# A helical minibinder against UPF0125 protein CEK71_16940

A glycine, lying in a strand with no side chain to cover it, is the most distinctive residue of this site on UPF0125 protein CEK71_16940, from Pseudomonadota. Around it, strands and loops present a mix of nonpolar and charged side chains.

Target sequence: MSEPLHIEVGYATPDRQFLITVELPAPATAAAAVHASGITQQCPELAEASLNVGIFGRMVSLTQPLKDGDRVEIYRPLYHDPKEARRQRAAK

Starting binder sequence: SRLEELERMAEEVRRADRRIVARLRRAIRESGGSPFLKRIARAVKLLFILIRTYLLQEIQKEKQ

Co-folded model of the target and the binder:
């Protein structure tokens, strides 16, 4: 009988700020926390981009196991894939 | 170097984040769940996320 993990999922820019608390059964990953939070549905730009995530400022993969009290932070990608951008432009 | 300075700043921000949030969590517990302290804690957490977003972007630029 493990206790659930209490996880925060956060995303902040000057224009938008989200901080959502979720409870997840252990074990859980950063991906599970992001999905459980519903943050990508509230913020559509996050659903259309690859996500960079971290735990207290340490960049991690979406498969990173979480510990109770972790804060998963979503960082908007600074770089986009030039190949993907050109492909989207050409596809119109 | 600038990269080393940015990484040191990021570590200092990590330590401050953990320390301040822990103190706010304790204060909220001792206050019986003060809504005011909860609003302060939320604002502080969002501020740290914003600062870290900027620092990580600058670190990535330096690794180019």
């Amino acid at each position: 009988m493990s206790e659930p993990l209490h996880i925060e999922v956060g995303y902040a820019t000057p224009d938008r700020q989200f901080l959502i608390t979720v409870e997840l059964p252990a074990p859980a990953t950063a991906a599970a926390a992001v999905h459980a939070s519903g943050i990508t549905q509230q913020c559509p730009e996050l659903a259309e981009a690859s996500l960079n995530v971290g735990i207290f400022g340490r960049m991690v993969s979406l498969t990173q196991p979480l510990k109770d009290g972790d804060r998963v932070e979503i960082y908007r990608p600074l770089y986009h894939d030039p190949k993907e951008a050109r492909r989207q432009r050409a596809a119109k | 170097s600038r990269l080393e300075e940015l990484e040191r700043m990021a570590e200092e921000v990590r330590r401050a984040d953990r320390r301040i949030v822990a103190r706010l969590r304790r204060a909220i517990r001792e206050s019986g769940g003060s809504p005011f302290l909860k609003r302060i804690a939320r604002a502080v957490k969002l501020l740290f996320i914003l600062i870290r977003t900027y620092l990580l972007q600058e670190i990535q630029k330096e690794k180019q």

The 64-residue binder lays its second helix across that glycine, the target's Gly10, while its first helix adds contacts on one side. All structures and outcomes here come from a structural model and, though plausible, have not been checked by experiment. Each step makes one change to the running best, which at first is the starting design.

## The Leu19 edge of the target and the binder's tail

Step 1 changes the binder's Arg42 to Lys, at a second-helix position that rests against the target's Leu19. Predicted affinity holds about level, and arginine stays. Lysine meets Leu19 too, probably because both side chains have a long hydrocarbon stem to lay against it.

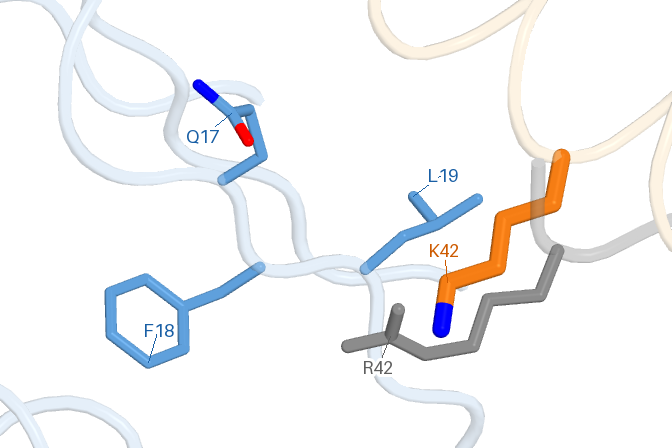
Arg42 to Lys, with the old side chain in gray, the new one in orange, and the target's Gln17, Phe18 and Leu19 in blue. Dashes in these pictures mark polar contacts in a single prediction; the text counts only contacts that most of the models share.

Step 2 changes Gln60 to Met near the binder's C-terminus, where the glutamine has no lasting contact with the target. The predicted effect is neutral, and the change is not kept. Methionine only grazes the target's Asn52, likely burying too little to matter, and the binder's Arg52 loses touch with the target's Phe56.

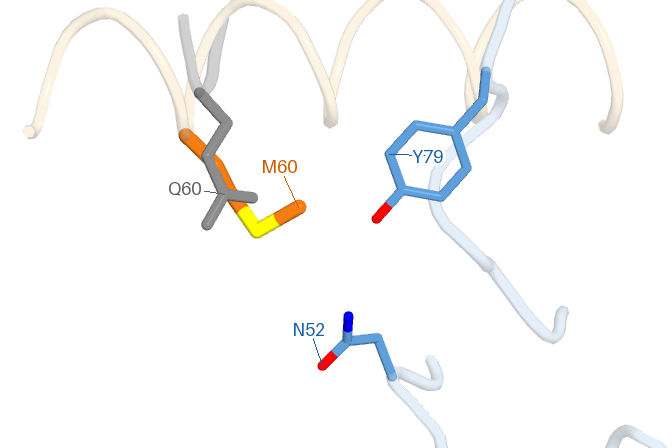
Gln60 to Met, with the target's Asn52 and Tyr79.

Step 3 returns to the side chain lying on the target's Leu19 and changes Arg42 to Met. It scores alongside the running best, which stands. Methionine keeps the contact, suggesting that this position does not depend on a positive charge.

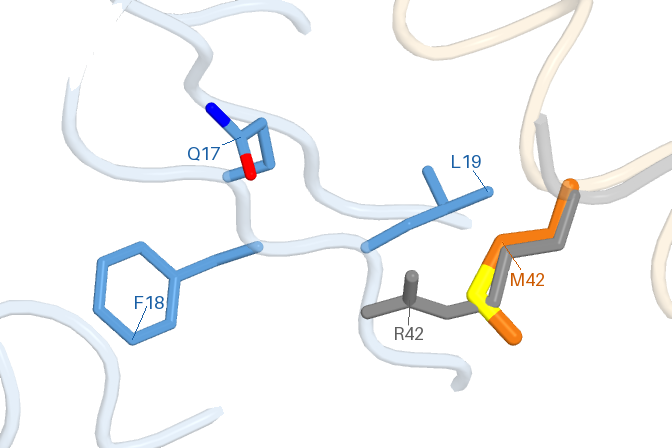
Arg42 to Met, beside the target's Gln17, Phe18 and Leu19.

One helical turn along, step 4 changes Leu46 to Gln, replacing a side chain that touches the target's Gln17 and Leu19. The two designs perform about equally in silico, and leucine remains. The new glutamine reaches only Gln17, so the nonpolar contact with Leu19 seems to contribute little from here.

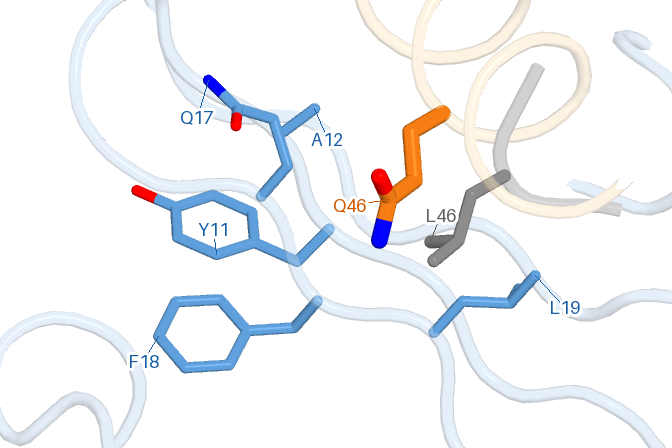
Leu46 to Gln, among the target's Tyr11, Ala12, Gln17, Phe18 and Leu19.

## The target's strands around Gly10 and Glu73

Step 5 changes Arg52 to Lys. This second-helix arginine lies against the target's Phe56 and Gly57 and forms a salt bridge with its Glu73, but also sits near the like charge of its Arg71. Predicted affinity barely moves, so the running best is unchanged. Lysine gives up Phe56 yet preserves both the attraction and the repulsion, which may be why the two are interchangeable.

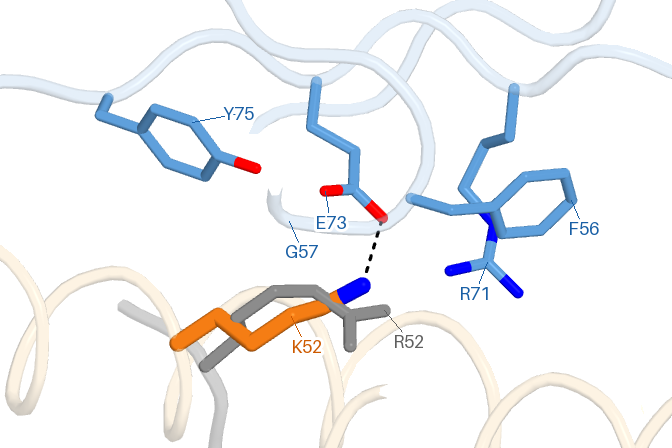
Arg52 to Lys, with the target's Phe56, Gly57, Arg71, Glu73 and Tyr75.

In step 6 the change is Phe48 to Leu, at a second-helix position with no stable hold on the target. There is no appreciable predicted effect, and phenylalanine is retained. Leucine makes no regular contact either, so the interface probably sees little difference.

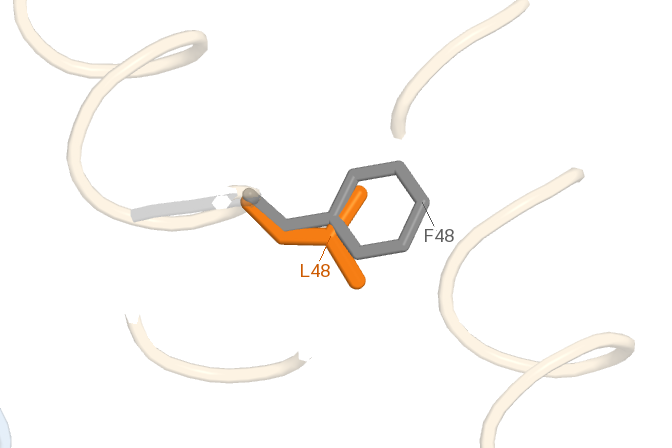
Phe48 to Leu, with the old binder laid onto the new pose and no target residue close enough to draw.

Step 7 changes Ile49 to Trp. The isoleucine sits mid-interface, covering the target's Gly10, Tyr11 and Ala12 and touching its Arg71 and Glu73. Predicted affinity falls sharply, and the change is dropped. The model can no longer place the binder with confidence, so there are no new contacts to interpret. The space over the glycine plausibly fits a compact side chain but not a large ring.

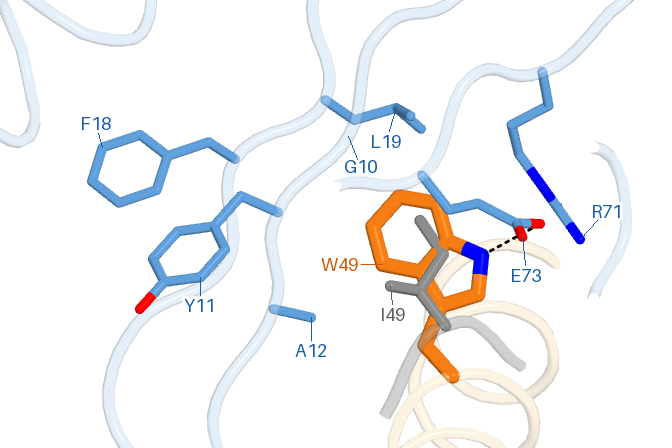
Ile49 to Trp, with target residues including Gly10, Tyr11, Ala12, Arg71 and Glu73.

## The target's loops around Tyr75 and Leu78

Step 8 changes Leu56 to Trp, farther along the second helix, where the leucine meets the target's Met59 and Tyr75. The variant outperforms the starting design in silico and becomes the running best. Tryptophan keeps both partners and extends to the target's Asn52, Arg76 and Pro77. That reach may help in this version of the binder, although the contacts alone do not establish the cause.

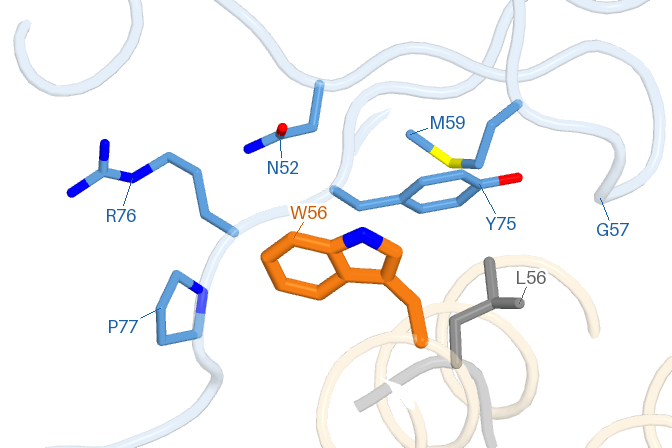
Leu56 to Trp, with the target's Asn52, Gly57, Met59, Tyr75, Arg76 and Pro77.

Next door, step 9 changes Gln57 to Phe. The glutamine hydrogen-bonds to the backbone of the target's Leu78 and leans on its Tyr79. The predicted effect is negative, and glutamine stays. Phenylalanine touches only the target's Pro77, while the binder's Tyr54 parts from Leu78 and its Trp56 from Arg76 and Pro77. A bulky ring that cannot form the hydrogen bond probably unsettles the fit along this whole target loop.

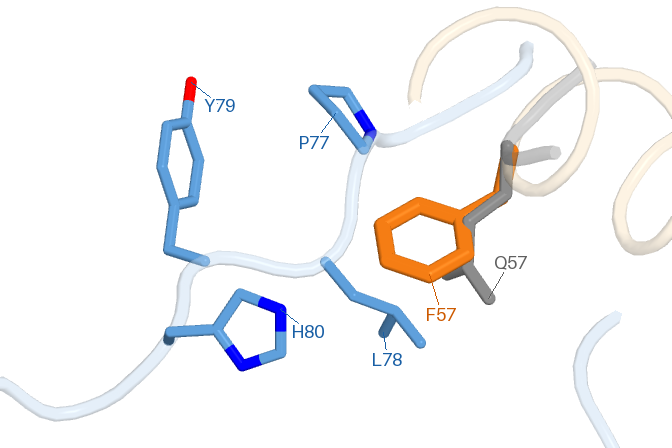
Gln57 to Phe, beside the target's Pro77, Leu78, Tyr79 and His80.

Step 10 changes Thr53 to Ile, where the second helix nestles against the target's Tyr75 and Leu78. It scores below the running best and is set aside. Isoleucine adds the target's Tyr11 and Ala12, and the binder's Gln57 now presses on Leu78. However, the binder's Ile49 and Trp56 lose the target's Ala12 and Met59, respectively. The larger side chain may gain its contacts by displacing its neighbours.

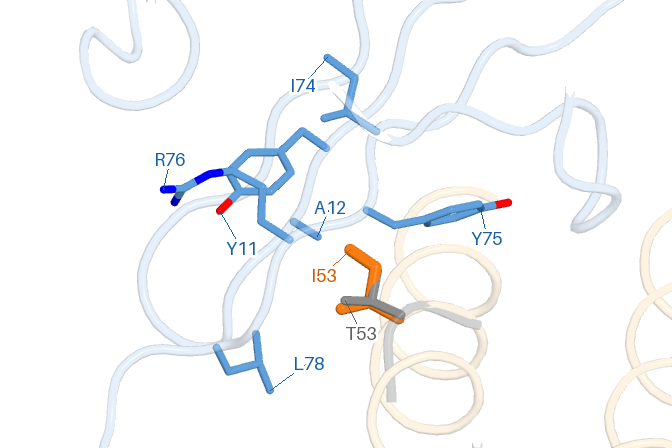
Thr53 to Ile, with target residues including Tyr11, Ala12, Tyr75 and Leu78.

Step 11 changes Leu50 to Val. From the second helix, the leucine spans the target's Ala12, Thr13, Pro14 and Leu78. Predicted affinity falls, so leucine is kept. Valine retains only Ala12 and Thr13, and the binder's Tyr54 also comes away from Leu78. Valine is likely too short to bridge to the loops, and it is also less suited to a helix.

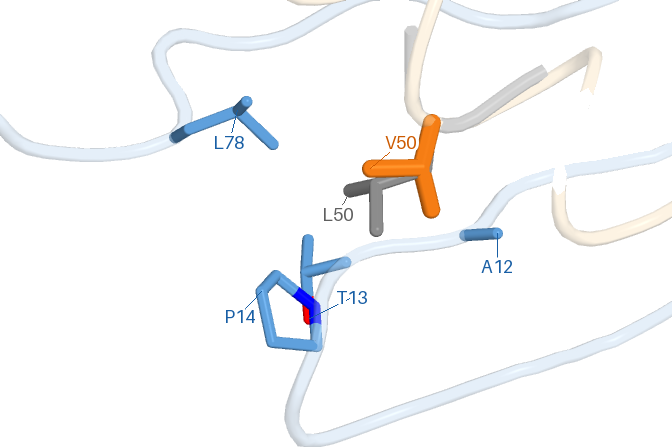
Leu50 to Val, with the target's Ala12, Thr13, Pro14 and Leu78.

## The target's Gly57 loop and the binder's first helix

Step 12 changes Arg52 to Met. In the running best, the arginine contacts the target's Phe56, Gly57 and Tyr75 and pairs with its Glu73, still close to its Arg71. Predicted affinity rises, and Met52 is carried forward with Trp56. Methionine touches just Gly57 and Tyr75, and some contacts lapse elsewhere, but the binder's Arg14 settles against the target's Gly57 and Arg58, hydrogen-bonding to the glycine's backbone. Since lysine makes no difference at this position, removing a positive charge near Arg71 may be worth more than the salt bridge it costs.

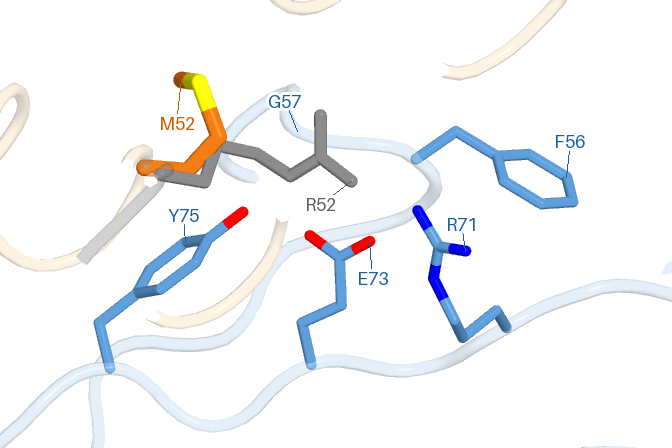
Arg52 to Met, with the target's Phe56, Gly57, Arg71, Glu73 and Tyr75.

Step 13 changes Trp56 to Ile. The tryptophan now lies on the target's Met59 and Tyr75 and donates a hydrogen bond to the backbone of its Gly57. The variant scores about level with the running best, and tryptophan remains. Isoleucine keeps Met59 and Tyr75 without the hydrogen bond, which suggests that neither the bond nor the ring is needed in this background.

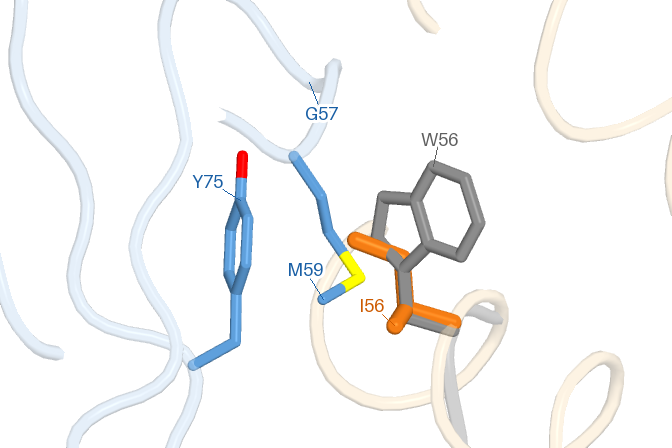
Trp56 to Ile, with the old binder laid onto the new pose and the target's Gly57, Met59 and Tyr75.

Step 14 changes Val13 to Ala in the first helix, where the valine makes no consistent contact with the target. The predicted effect is positive, and Ala13 joins the running best. Alanine also stays clear of the target, but the binder's Phe48 now reaches the target's Phe56, Gly57 and Glu73. The benefit seems indirect: a smaller side chain may let the helices repack and bring that ring into the interface.

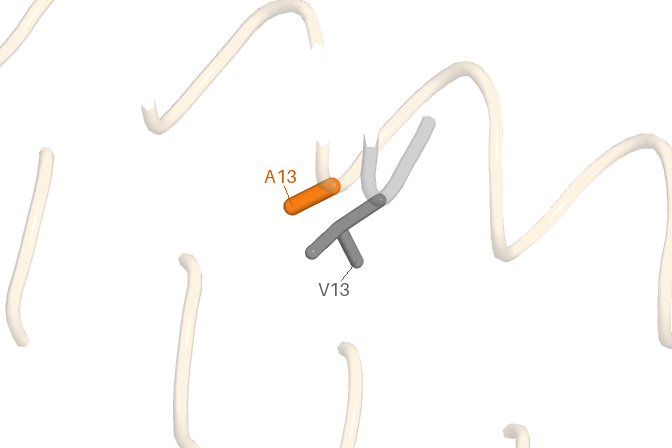
Val13 to Ala, with no target residue close enough to draw.

## The target's strand face from Glu8 to Leu19

Step 15 changes Ile49 to Tyr, where the isoleucine covers the target's Gly10, Tyr11, Ala12 and Glu73. The design underperforms in silico by a wide margin and is discarded. Tyrosine keeps those partners, adds the target's Ile74 and Tyr75, and hydrogen-bonds to the backbones of its Ala12 and Ile74. Meanwhile the binder's Phe48 loses all its target contacts. As with tryptophan, a large ring probably keeps the helix from seating closely, whatever it gains locally.

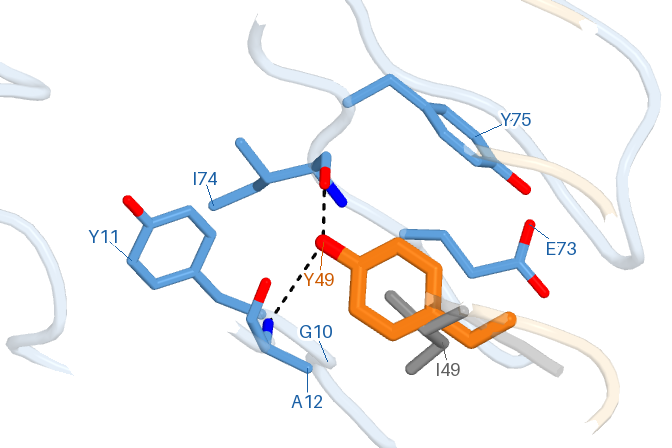
Ile49 to Tyr, with the target's Gly10, Tyr11, Ala12, Glu73, Ile74 and Tyr75.

Step 16 changes Lys45 to Arg. This second-helix lysine forms a salt bridge with the target's Glu8 and lies along its Leu19 and Arg71. The predicted effect is strongly negative, and lysine stays. Arginine keeps the salt bridge and Leu19 but leaves Arg71, and the binder's Phe48 slips off the target's Glu73. The broader charged group may fit poorly beside Arg71, though these modest shifts do not explain so large a loss.

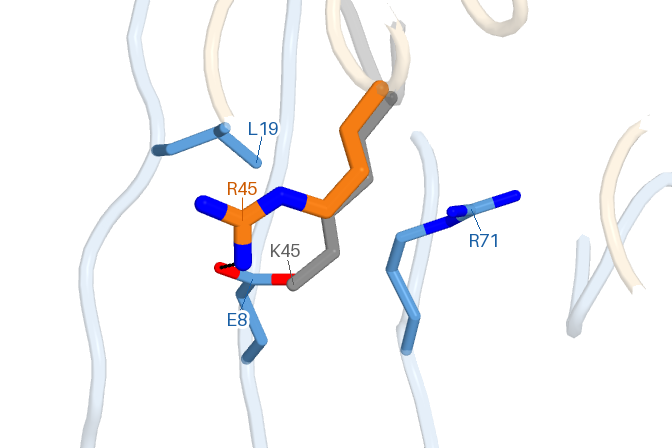
Lys45 to Arg, with the target's Glu8, Leu19 and Arg71.

Step 17 tries Arg42 to Met in the current running best, where the arginine both touches the target's Leu19 and hydrogen-bonds to its backbone. Predicted affinity is essentially unchanged, and arginine is retained. Methionine holds the contact without the bond, which is presumably worth little at this edge of the site.

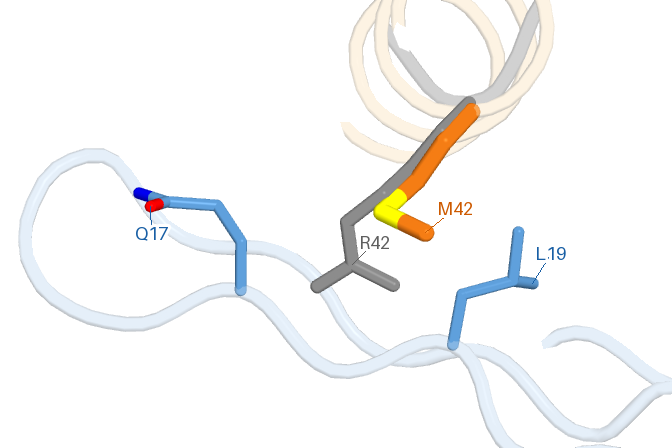
Arg42 to Met, beside the target's Gln17 and Leu19.

## The target's Met59 and Tyr75 patch

Step 18 applies Trp56 to Ile with the binder's Ala13 in place. The tryptophan still bonds to the backbone of the target's Gly57 and rests on its Met59 and Tyr75. The result is a near tie in silico, leaving the running best as it is. Isoleucine covers Met59 and Tyr75, which appears sufficient even though the binder's Gln57 loses its hydrogen bond to the target's Leu78. Loss of that bond alone is therefore unlikely to explain step 9.

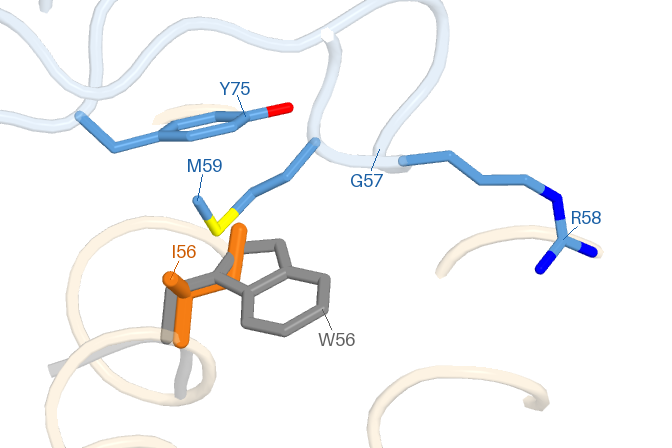
Trp56 to Ile, with the target's Gly57, Arg58, Met59 and Tyr75.

Step 19 changes Trp56 to Glu, starting from the same contacts with the target's Gly57, Met59 and Tyr75. The predicted effect is negligible, and the change is not adopted. Glutamate also lies against Met59 and Tyr75, probably through its short hydrocarbon stem, while the binder's Gln57 loses the target's Pro77. Leucine touches the same pair in the starting design, so the contacts leave tryptophan's earlier advantage partly unexplained.

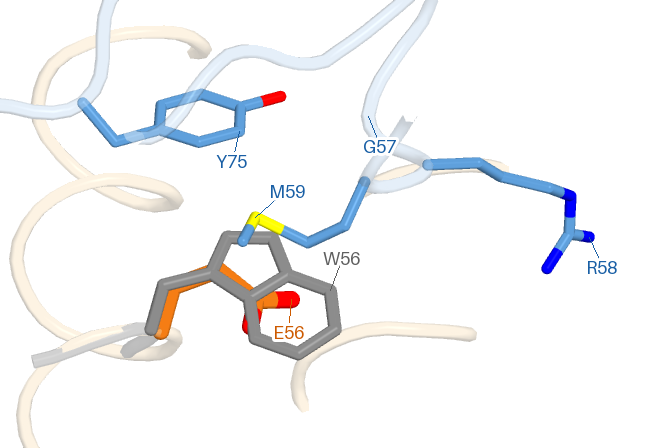
Trp56 to Glu, with the target's Gly57, Arg58, Met59 and Tyr75.

## The interface as a whole

The best design overall combines Val13 to Ala, Arg52 to Met and Leu56 to Trp. It scores far above the starting design, and its interface is predicted with confidence.

Final binder sequence: SRLEELERMAEEARRADRRIVARLRRAIRESGGSPFLKRIARAVKLLFILIMTYLWQEIQKEKQ

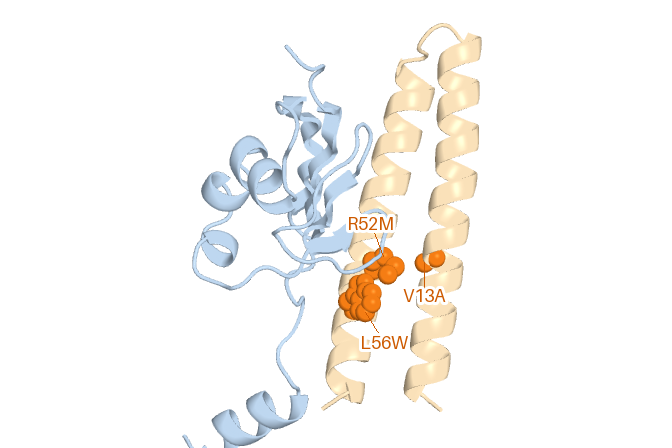
The final complex, with the target in pale blue, the binder in pale orange, and the side chains that differ from the start as orange spheres.

The predictions favor a binder whose second helix fits closely at its centre. Ile49 supplies a compact nonpolar side chain over the target's Gly10, and Lys45 pairs with the target's Glu8. Large aromatic rings at binder position 49 and arginine at 45 carry the heaviest predicted penalties. Toward the target's Leu78, the model prefers the binder's Leu50 to a shorter valine, Thr53 to a bulkier isoleucine, and the polar Gln57 to phenylalanine.

Near the target's Arg71 and Gly57, the predictions favor an uncharged methionine at binder position 52 over a positive side chain. They also favor a small alanine at 13, which accompanies the entry of the binder's Phe48 into the interface. Tryptophan is preferred to leucine at binder position 56, although isoleucine and glutamate match it in the final background. Binder positions 42, 46 and 60 tolerate the changes tried and appear to offer room for variation, whereas the predictions advise against added bulk at 45, 49, 53 and 57.